A binder for this site on glutathione transferase has to cover a largely nonpolar helical surface while accommodating the lysine and arginine side chains around it. Burying hydrocarbon is favorable when the shapes match, whereas stripping water from a polar group is costly unless that group finds a partner. We compare variants of a 66-residue minibinder to see how these demands balance. All structures here are modeled, and every verdict on binding is a prediction drawn from them, not a measurement.

Target sequence: MTIVVHHLENSRSQRILWLLEELGLPYEIKRYERNPKTQKAPDSLKAIHPLGKSPMIEDDGEVIIETAVIAEYLVEKAGGKLGAPADKKGARLYNQFLHFAEGSMMPPLYGLLVVGRLGLLGLPARKPVGQMVTDLLVWLESELTNRDYFAGDQLTAADIMMSFPLEACQSRAGLDQRYPNLMAYLERIHARPQYQTALEKGGPYAYA

Starting binder: DTFTYQDQERLEDLLEEYEAKFDNVFNKAFRGAGPVTKKDWDDYIEITRKTIELFGKFLRYFKSQQ

The two are predicted to dock like this:
């Protein structure tokens, strides 16, 4: 059975398309569009899983959710390709950054989104929430001083996971040339043919 | 401190209603769509209160994870 990606345009699921291209696994895309007025994900995703959240994949009759779980599932299906490095430090970094994206970066980025939607009422929270993201970026910049990828010298699924929140930081949280290691890192991953192929197949994606 | 998937879905719904109530008052006050009624103001104030309260719950949860 071929992997089916339930892909919502301009969302976290773009990373899953990129991962599949890097792994060389065959897949099909079932495309879902946001409501043009509200930009909300469509209710038809709830027919696939009650939470109705992107990303979701189907493989061998099973629906799999949670982006990091999906990433680990696909790595395993590909025989460990892009998985944890063999050395202890690399394996720790892999596991750290596989989970850092959703656990540590996305919450304050969501907070900034809400701040923006509140207009003037959000202004008192803008600076303290923005500082939380700035502190993360300063630390992440230092982590890439002596290595090209988050778990070492080669791309892993941890980098797949980290791509979306960093791309969102370019759009919403002031990631720019003040962070030369992170900017060079984004340039490296965006230049990969597999990333570009995933963009072509995924449709609109504002964060590239 | 907790902030569940249901809380996030509720916050998204509240934000949509907040934006709609704000637009209603704004269009009446500044674009001639009719008079702003007491009900219009009361609805806007109430949705604003609910939205800020739930966002405050998010911020308290997030702070507790630091």
């Amino acid at each position: 059975m071929t992997i089916v990606v339930h892909h919502l345009e301009n969302s976290r699921s773009q990373r899953i398309l990129w991962l599949l291209e890097e792994l060389g696994l065959p897949y099909e895309i079932k495309r879902y569009e946001r409501n043009p007025k509200t930009q909300k994900a469509p209710d038809s995703l709830k027919a696939i899983h009650p939470l109705g959240k992107s990303p979701m994949i189907e493989d061998d009759g099973e629906v799999i959710i949670e982006t990091a779980v999906i990433a680990e599932y696909l790595v395993e299906k590909a025989g460990g390709k892009l998985g944890a490095p063999a050395d202890k430090k690399g394996a720790r970094l892999y596991n750290q950054f596989l989970h850092f994206a959703e656990g540590s970066m996305m919450p304050p980025l969501y907070g900034l989104l809400v701040v923006g939607r509140l207009g003037l009422l959000g202004l008192p929270a803008r600076k303290p929430v923005g500082q939380m993201v700035t502190d993360l970026l300063v630390w992440l910049e230092s982590e890439l001083t002596n290595r090209d990828y988050f778990a070492g010298d080669q791309l892993t699924a941890a980098d797949i996971m980290m791509s979306f929140p960093l791309e969102a930081c370019q759009s919403r949280a002031g990631l720019d040339q003040r962070y030369p290691n992170l900017m060079a890192y984004l340039e490296r991953i965006h230049a990969r043919p597999q990333y570009q192929t995933a963009l072509e197949k995924g449709g609109p994606y504002a964060y590239a | 401190d907790t902030f569940t998937y249901q809380d996030q879905e509720r916050l998204e719904d509240l934000l949509e209603e907040y934006e709609a109530k704000f637009d209603n008052v704004f269009n009446k006050a500044f674009r001639g769509a009719g008079p702003v009624t007491k009900k219009d103001w009361d609805d806007y104030i109430e949705i604003t209160r609910k939205t800020i309260e739930l966002f405050g719950k998010f911020l308290r949860y997030f702070k507790s994870q630091q």

The binder meets the target with two helices. From helix 1, Gln8 and Leu11 lie against target Tyr110, Leu15 and Tyr18 meet target Leu118 and its neighbors, and acidic residues pair with target Lys40 and Arg117. Helix 2 contributes the nonpolar Ile52, Phe55, Phe58 and Phe62. Each trial is built on, and compared with, the best design so far, called the parent.

Trial 1 is E16Y, in helix 1, and the prediction places it about level with the parent. Binder Glu16 rests on target Thr38 and forms a salt bridge with Lys40. Tyrosine gives up the bridge, keeps Thr38 and reaches target Lys37, while binder Glu19 settles against target Arg117. The added packing may roughly repay the lost charge pair. The parent is unchanged.

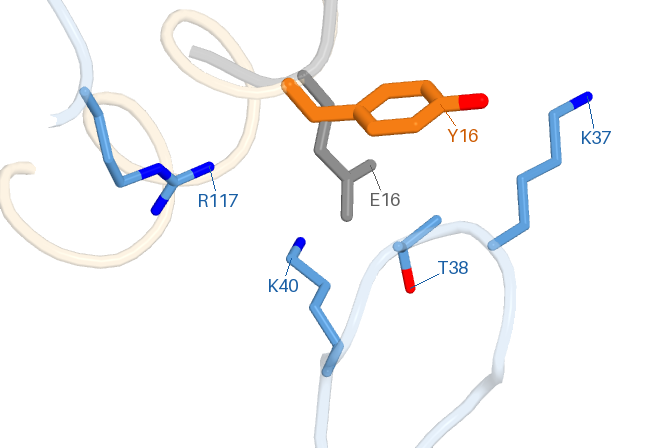
E16Y beside target Lys37, Thr38, Lys40 and Arg117, with the old side chain in gray, the new one in orange and target residues in blue. Each close-up shows one of several predicted models, with close polar atoms joined by dashes; the text counts only contacts that most of the models share.

Trial 2 is F62L, in helix 2, and its predicted effect on binding is a large improvement. Binder Phe62 touches target Pro107, Pro108 and Met132; leucine keeps these and adds Val129. Binder Leu59 now reaches target Ala125 and binder Gln66 reaches Met132, although binder Phe55 and Phe58 lose touch with target Gly111 and Pro107, respectively. The smaller side chain probably lets the helix seat more comfortably, so a larger hydrophobic residue need not be a better one. F62L is carried forward.

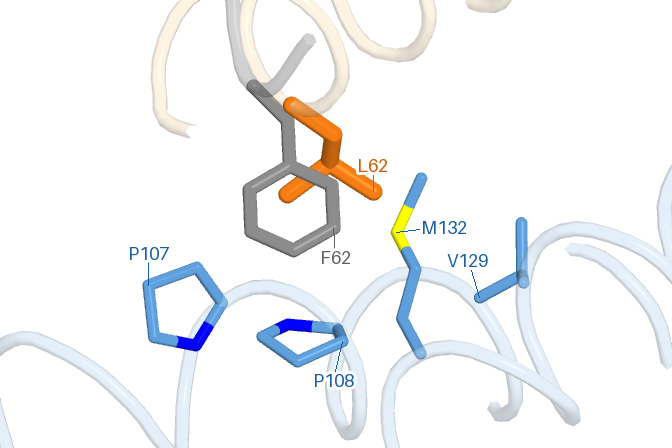
F62L with target Pro107, Pro108, Val129 and Met132.

Trial 3, L15R, is flagged for a steep fall in predicted affinity. Binder Leu15 sits against target Val114, Arg117 and Leu118. With arginine there, the binder cannot be placed reliably, leaving no new contacts to read. A likely cause is that a positive charge enters a nonpolar patch right beside the target's own Arg117. Leucine stays.

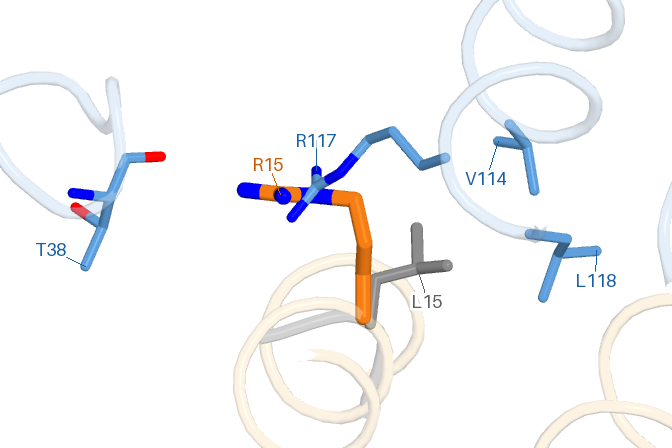
L15R, overlaid on the parent's pose, with target Thr38, Val114, Arg117 and Leu118.

With Y5F, in trial 4, the binder is expected to hold the target much as before. Near the start of helix 1, either ring lies against target Leu51 and Lys53. The two residues differ only by a hydroxyl, which therefore seems to contribute little here. The parent keeps Tyr5.

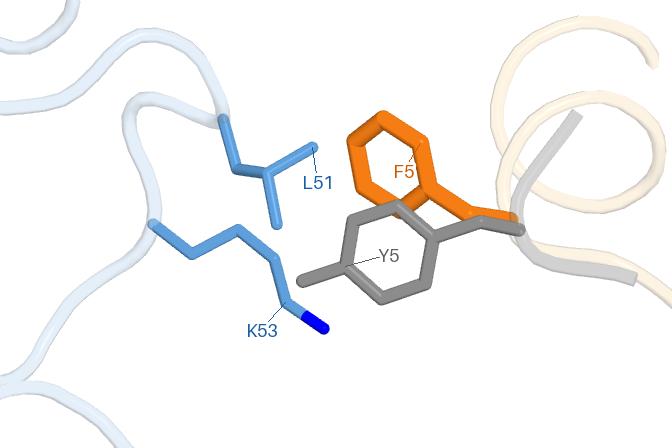
Y5F with target Leu51 and Lys53.

Trial 5 is F55Y/Q66T, which the calculation ranks far below the parent. Binder Phe55 lies among target Val114, Val115, Leu118 and Ala125, and the binder's terminal Gln66 touches target Met132. The variant yields no trustworthy bound structure. Burying a hydroxyl among aliphatic side chains is a plausible penalty, but the two mutations arrive together and we cannot assign blame. Neither is kept.

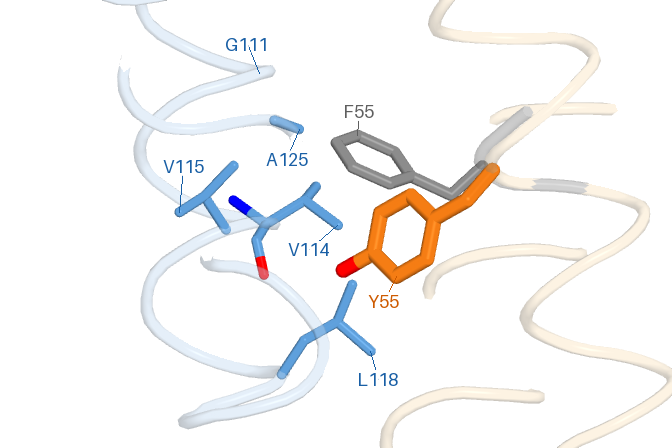
F55Y, overlaid on the parent's pose, with target Gly111, Val114, Val115, Leu118 and Ala125.

In trial 6, the computed effect of Q8V/L15I is a reduction in binding. Binder Gln8 lies against target Tyr110, which the shorter valine only grazes. At binder position 15, isoleucine retains target Val114 and Arg117 but loses Leu118. Binder Ile52 also shifts from Leu118 to target Leu121, which binder Thr48 now touches too. Both new residues branch at the beta carbon, close to the backbone, and may lack the reach of those they replace, though their separate costs are unknown. The parent stands.

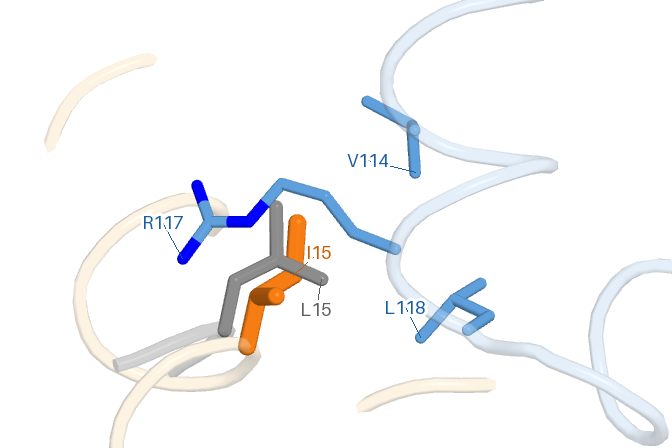
L15I with target Val114, Arg117 and Leu118.

Trial 7, L62I, registers a drop in predicted affinity. Isoleucine still meets target Pro107 and Met132 but loses Pro108 and Val129, and binder Leu59 leaves target Ala125. Binder Phe55 and Phe58 recover their starting contacts with target Gly111 and Pro107, evidently without making up the difference. Since leucine and isoleucine are isomers, this position appears to select for shape as well as nonpolar character. Leu62 remains.

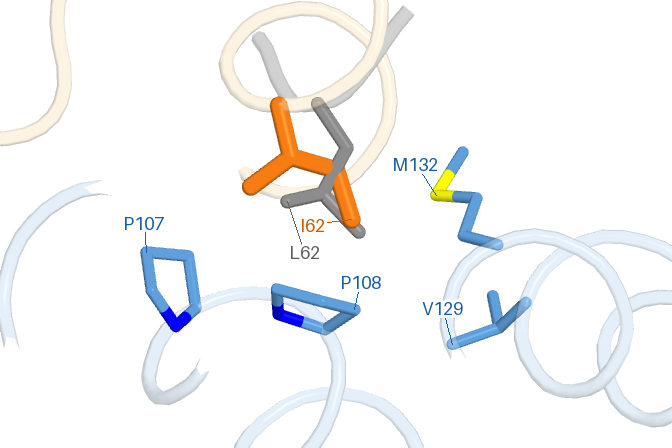
L62I with target Pro107, Pro108, Val129 and Met132.

With Y18F/K38D, in trial 8, the binder is predicted to bind far less avidly. Binder Tyr18 lies against target Leu118 and Leu121 and hydrogen bonds to the Leu118 backbone. Phenylalanine preserves the packing but cannot make that bond. Binder position 38 has no persistent target contact as lysine or aspartate, and elsewhere binder Phe58 regains target Pro107. The missing hydrogen bond is the visible suspect, although the charge reversal could affect helix 2 or act at a distance. Both mutations are dropped.

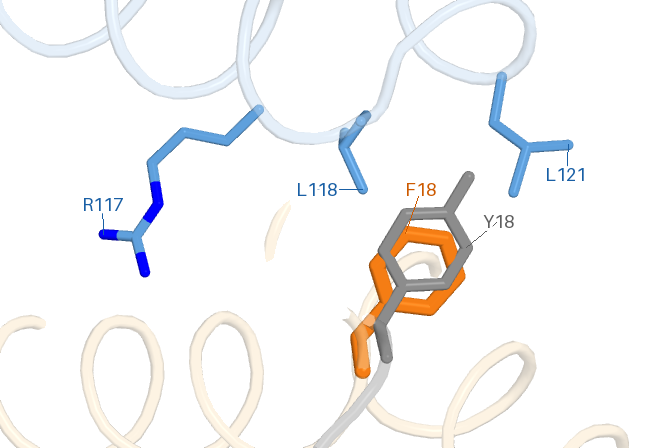
Y18F with target Arg117, Leu118 and Leu121.

Trial 9 is E19W/F58H, and modeling puts it far beneath the parent. Binder Glu19 forms a salt bridge with target Arg117, while binder Phe58 covers target Tyr110 and Gly111. No dependable placement emerges for the variant. Removing a charge pair could be responsible, as could putting a smaller, more polar ring on that surface, or both together. We keep the parent.

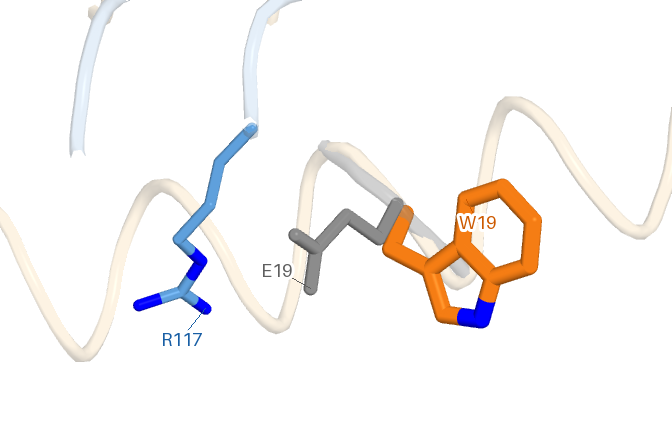
E19W, overlaid on the parent's pose, with target Arg117.

In trial 10, the predicted effect of Y18G is a large loss of binding. Glycine makes no lasting target contact, so both the packing against target Leu118 and Leu121 and the backbone hydrogen bond disappear. A new contact between binder Leu11 and target Val114 does not compensate. This single mutation supports the importance of Tyr18, with the caution that glycine also tends to destabilize helices. Tyrosine is retained.

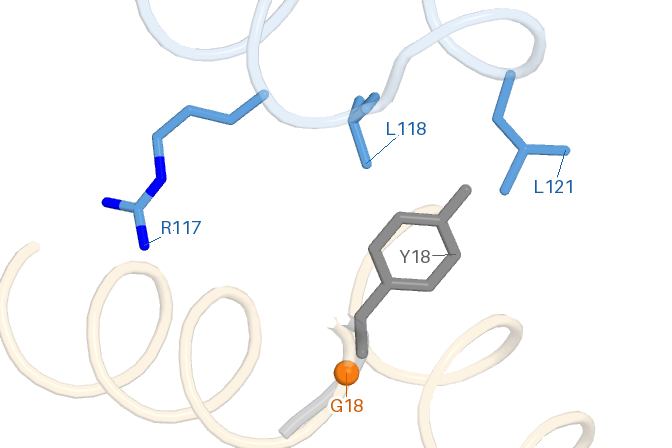
Y18G with target Arg117, Leu118 and Leu121.

Trial 11, E16I/T48S, is flagged for a rise in predicted affinity. Binder Ile16 keeps the contact with target Thr38 and gives up the salt bridge to Lys40. Binder position 48 only brushes target Leu121 as either threonine or serine, and binder Phe55 regains target Gly111. As in trial 1, the bridge from position 16 looks dispensable. A compact nonpolar group may suit Thr38, but the contacts do not reveal which mutation brings the gain. Both join F62L in the new parent.

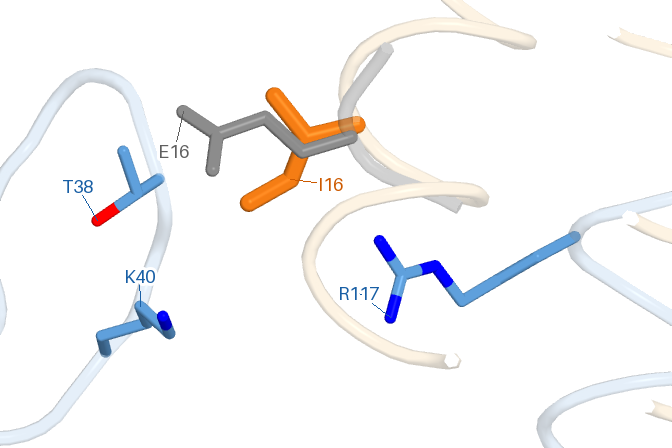
E16I with target Thr38, Lys40 and Arg117.

With D13W, in trial 12, the modeled binder holds on about as well as its parent. The salt bridge from binder Asp13 to target Lys40 gives way to tryptophan lying against the same lysine. Lysine offers a hydrocarbon stem as well as a charge, so one interaction may simply substitute for the other. Asp13 stays.

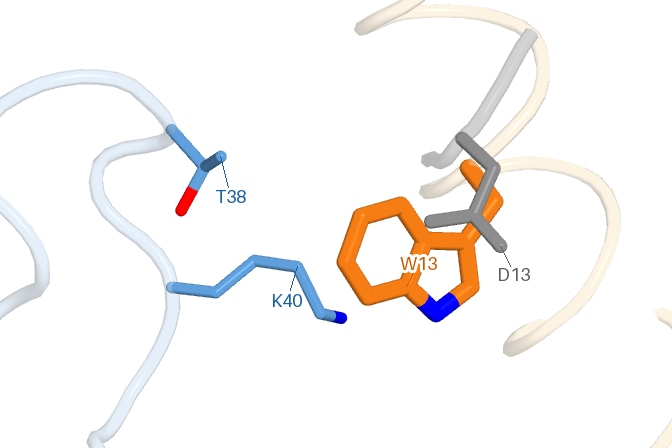
D13W with target Thr38 and Lys40.

Trial 13 is E19Y, which the prediction places below the parent. Binder Glu19 pairs with target Arg117, whereas tyrosine finds no stable partner on the target. In contrast to trial 12, a salt bridge is lost with nothing in exchange, which probably explains the decline. The glutamate is kept.

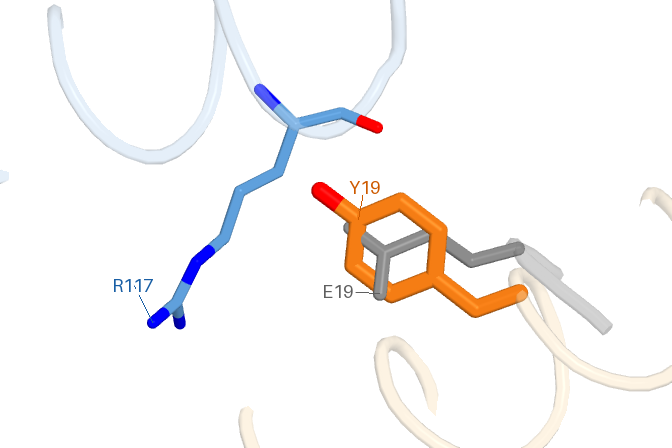
E19Y with target Arg117.

In trial 14, the computed effect of F55L is a large reduction in binding. Binder Phe55 spans target Gly111, Val114, Val115, Leu118 and Ala125, but leucine only skims Val114 and Leu118. Binder Leu11 and Thr51 pick up contacts with those two residues, respectively, without rescuing the design. The substitution that is favored at position 62 seems to leave this broader hollow underfilled. Phe55 remains.

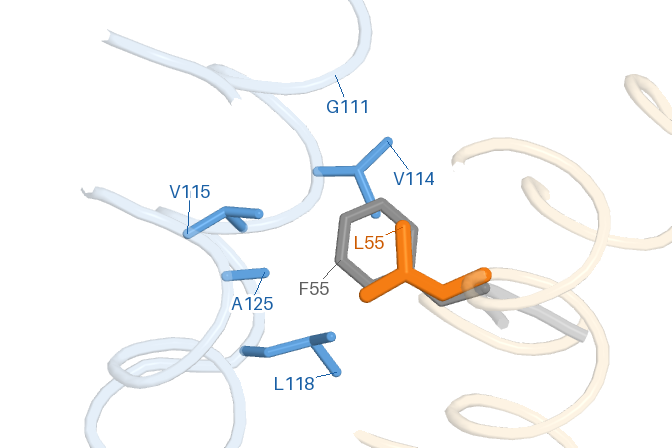
F55L with target Gly111, Val114, Val115, Leu118 and Ala125.

Trial 15, Y5H, reads essentially flat in predicted affinity. In this parent, binder Tyr5 rests on target Lys53; histidine does likewise and adds a hydrogen bond to it. That bond may merely replace bonds to water, giving little net benefit. The mutation is not adopted.

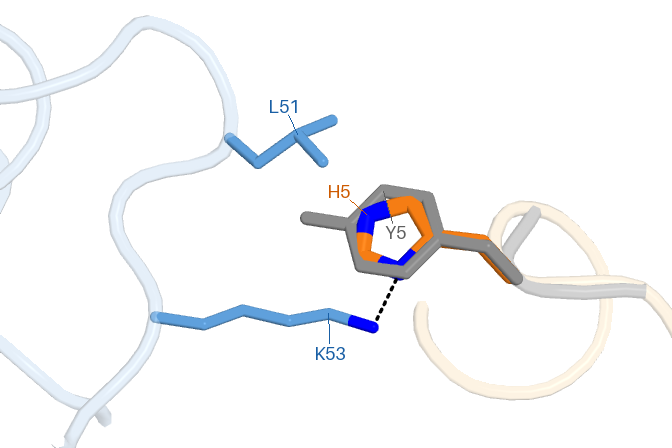
Y5H with target Leu51 and Lys53.

The best design of the series is that of trial 11, which carries E16I/T48S/F62L. Its interface is modeled with confidence, and its predicted binding is far better than that of the start.

Final binder: DTFTYQDQERLEDLLIEYEAKFDNVFNKAFRGAGPVTKKDWDDYIEISRKTIELFGKFLRYLKSQQ

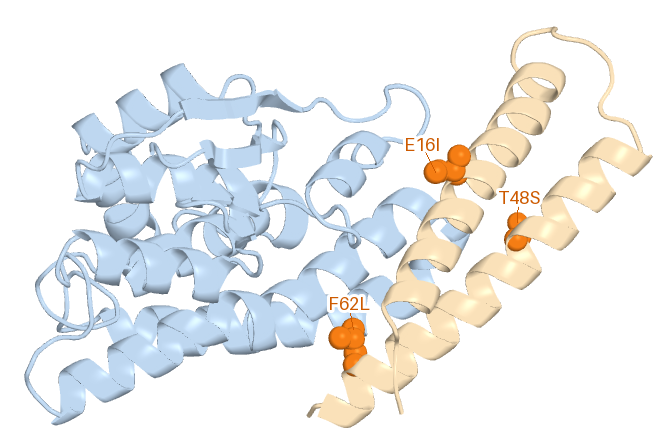
The final complex, with the target in pale blue, the binder in pale orange and the side chains that differ from the start as orange spheres.

For this target, the predictions favor a closely fitted nonpolar core. On the binder, that means phenylalanine at position 55 to span target Gly111, Val114, Val115, Leu118 and Ala125, leucine at 62 to fit between target Pro107, Pro108, Val129 and Met132, and leucine at 15 against target Val114 and Leu118. They also favor tyrosine at binder position 18, which combines packing with a hydrogen bond to the target backbone, and glutamate at 19, opposite target Arg117.

The binder positions facing target Thr38, Lys40 and Lys53 are more forgiving. Position 5 accepts other aromatic rings, 13 accepts tryptophan, and 16 can do without its charge, with isoleucine there favored in company with Ser48. The predictions argue against arginine at 15, glycine at 18, tyrosine at 19, leucine at 55, and phenylalanine or isoleucine at 62. On the weaker evidence of paired mutations, they also discourage beta branching at 8 and 15, removing the hydroxyl at 18, and more polar rings at 55 and 58.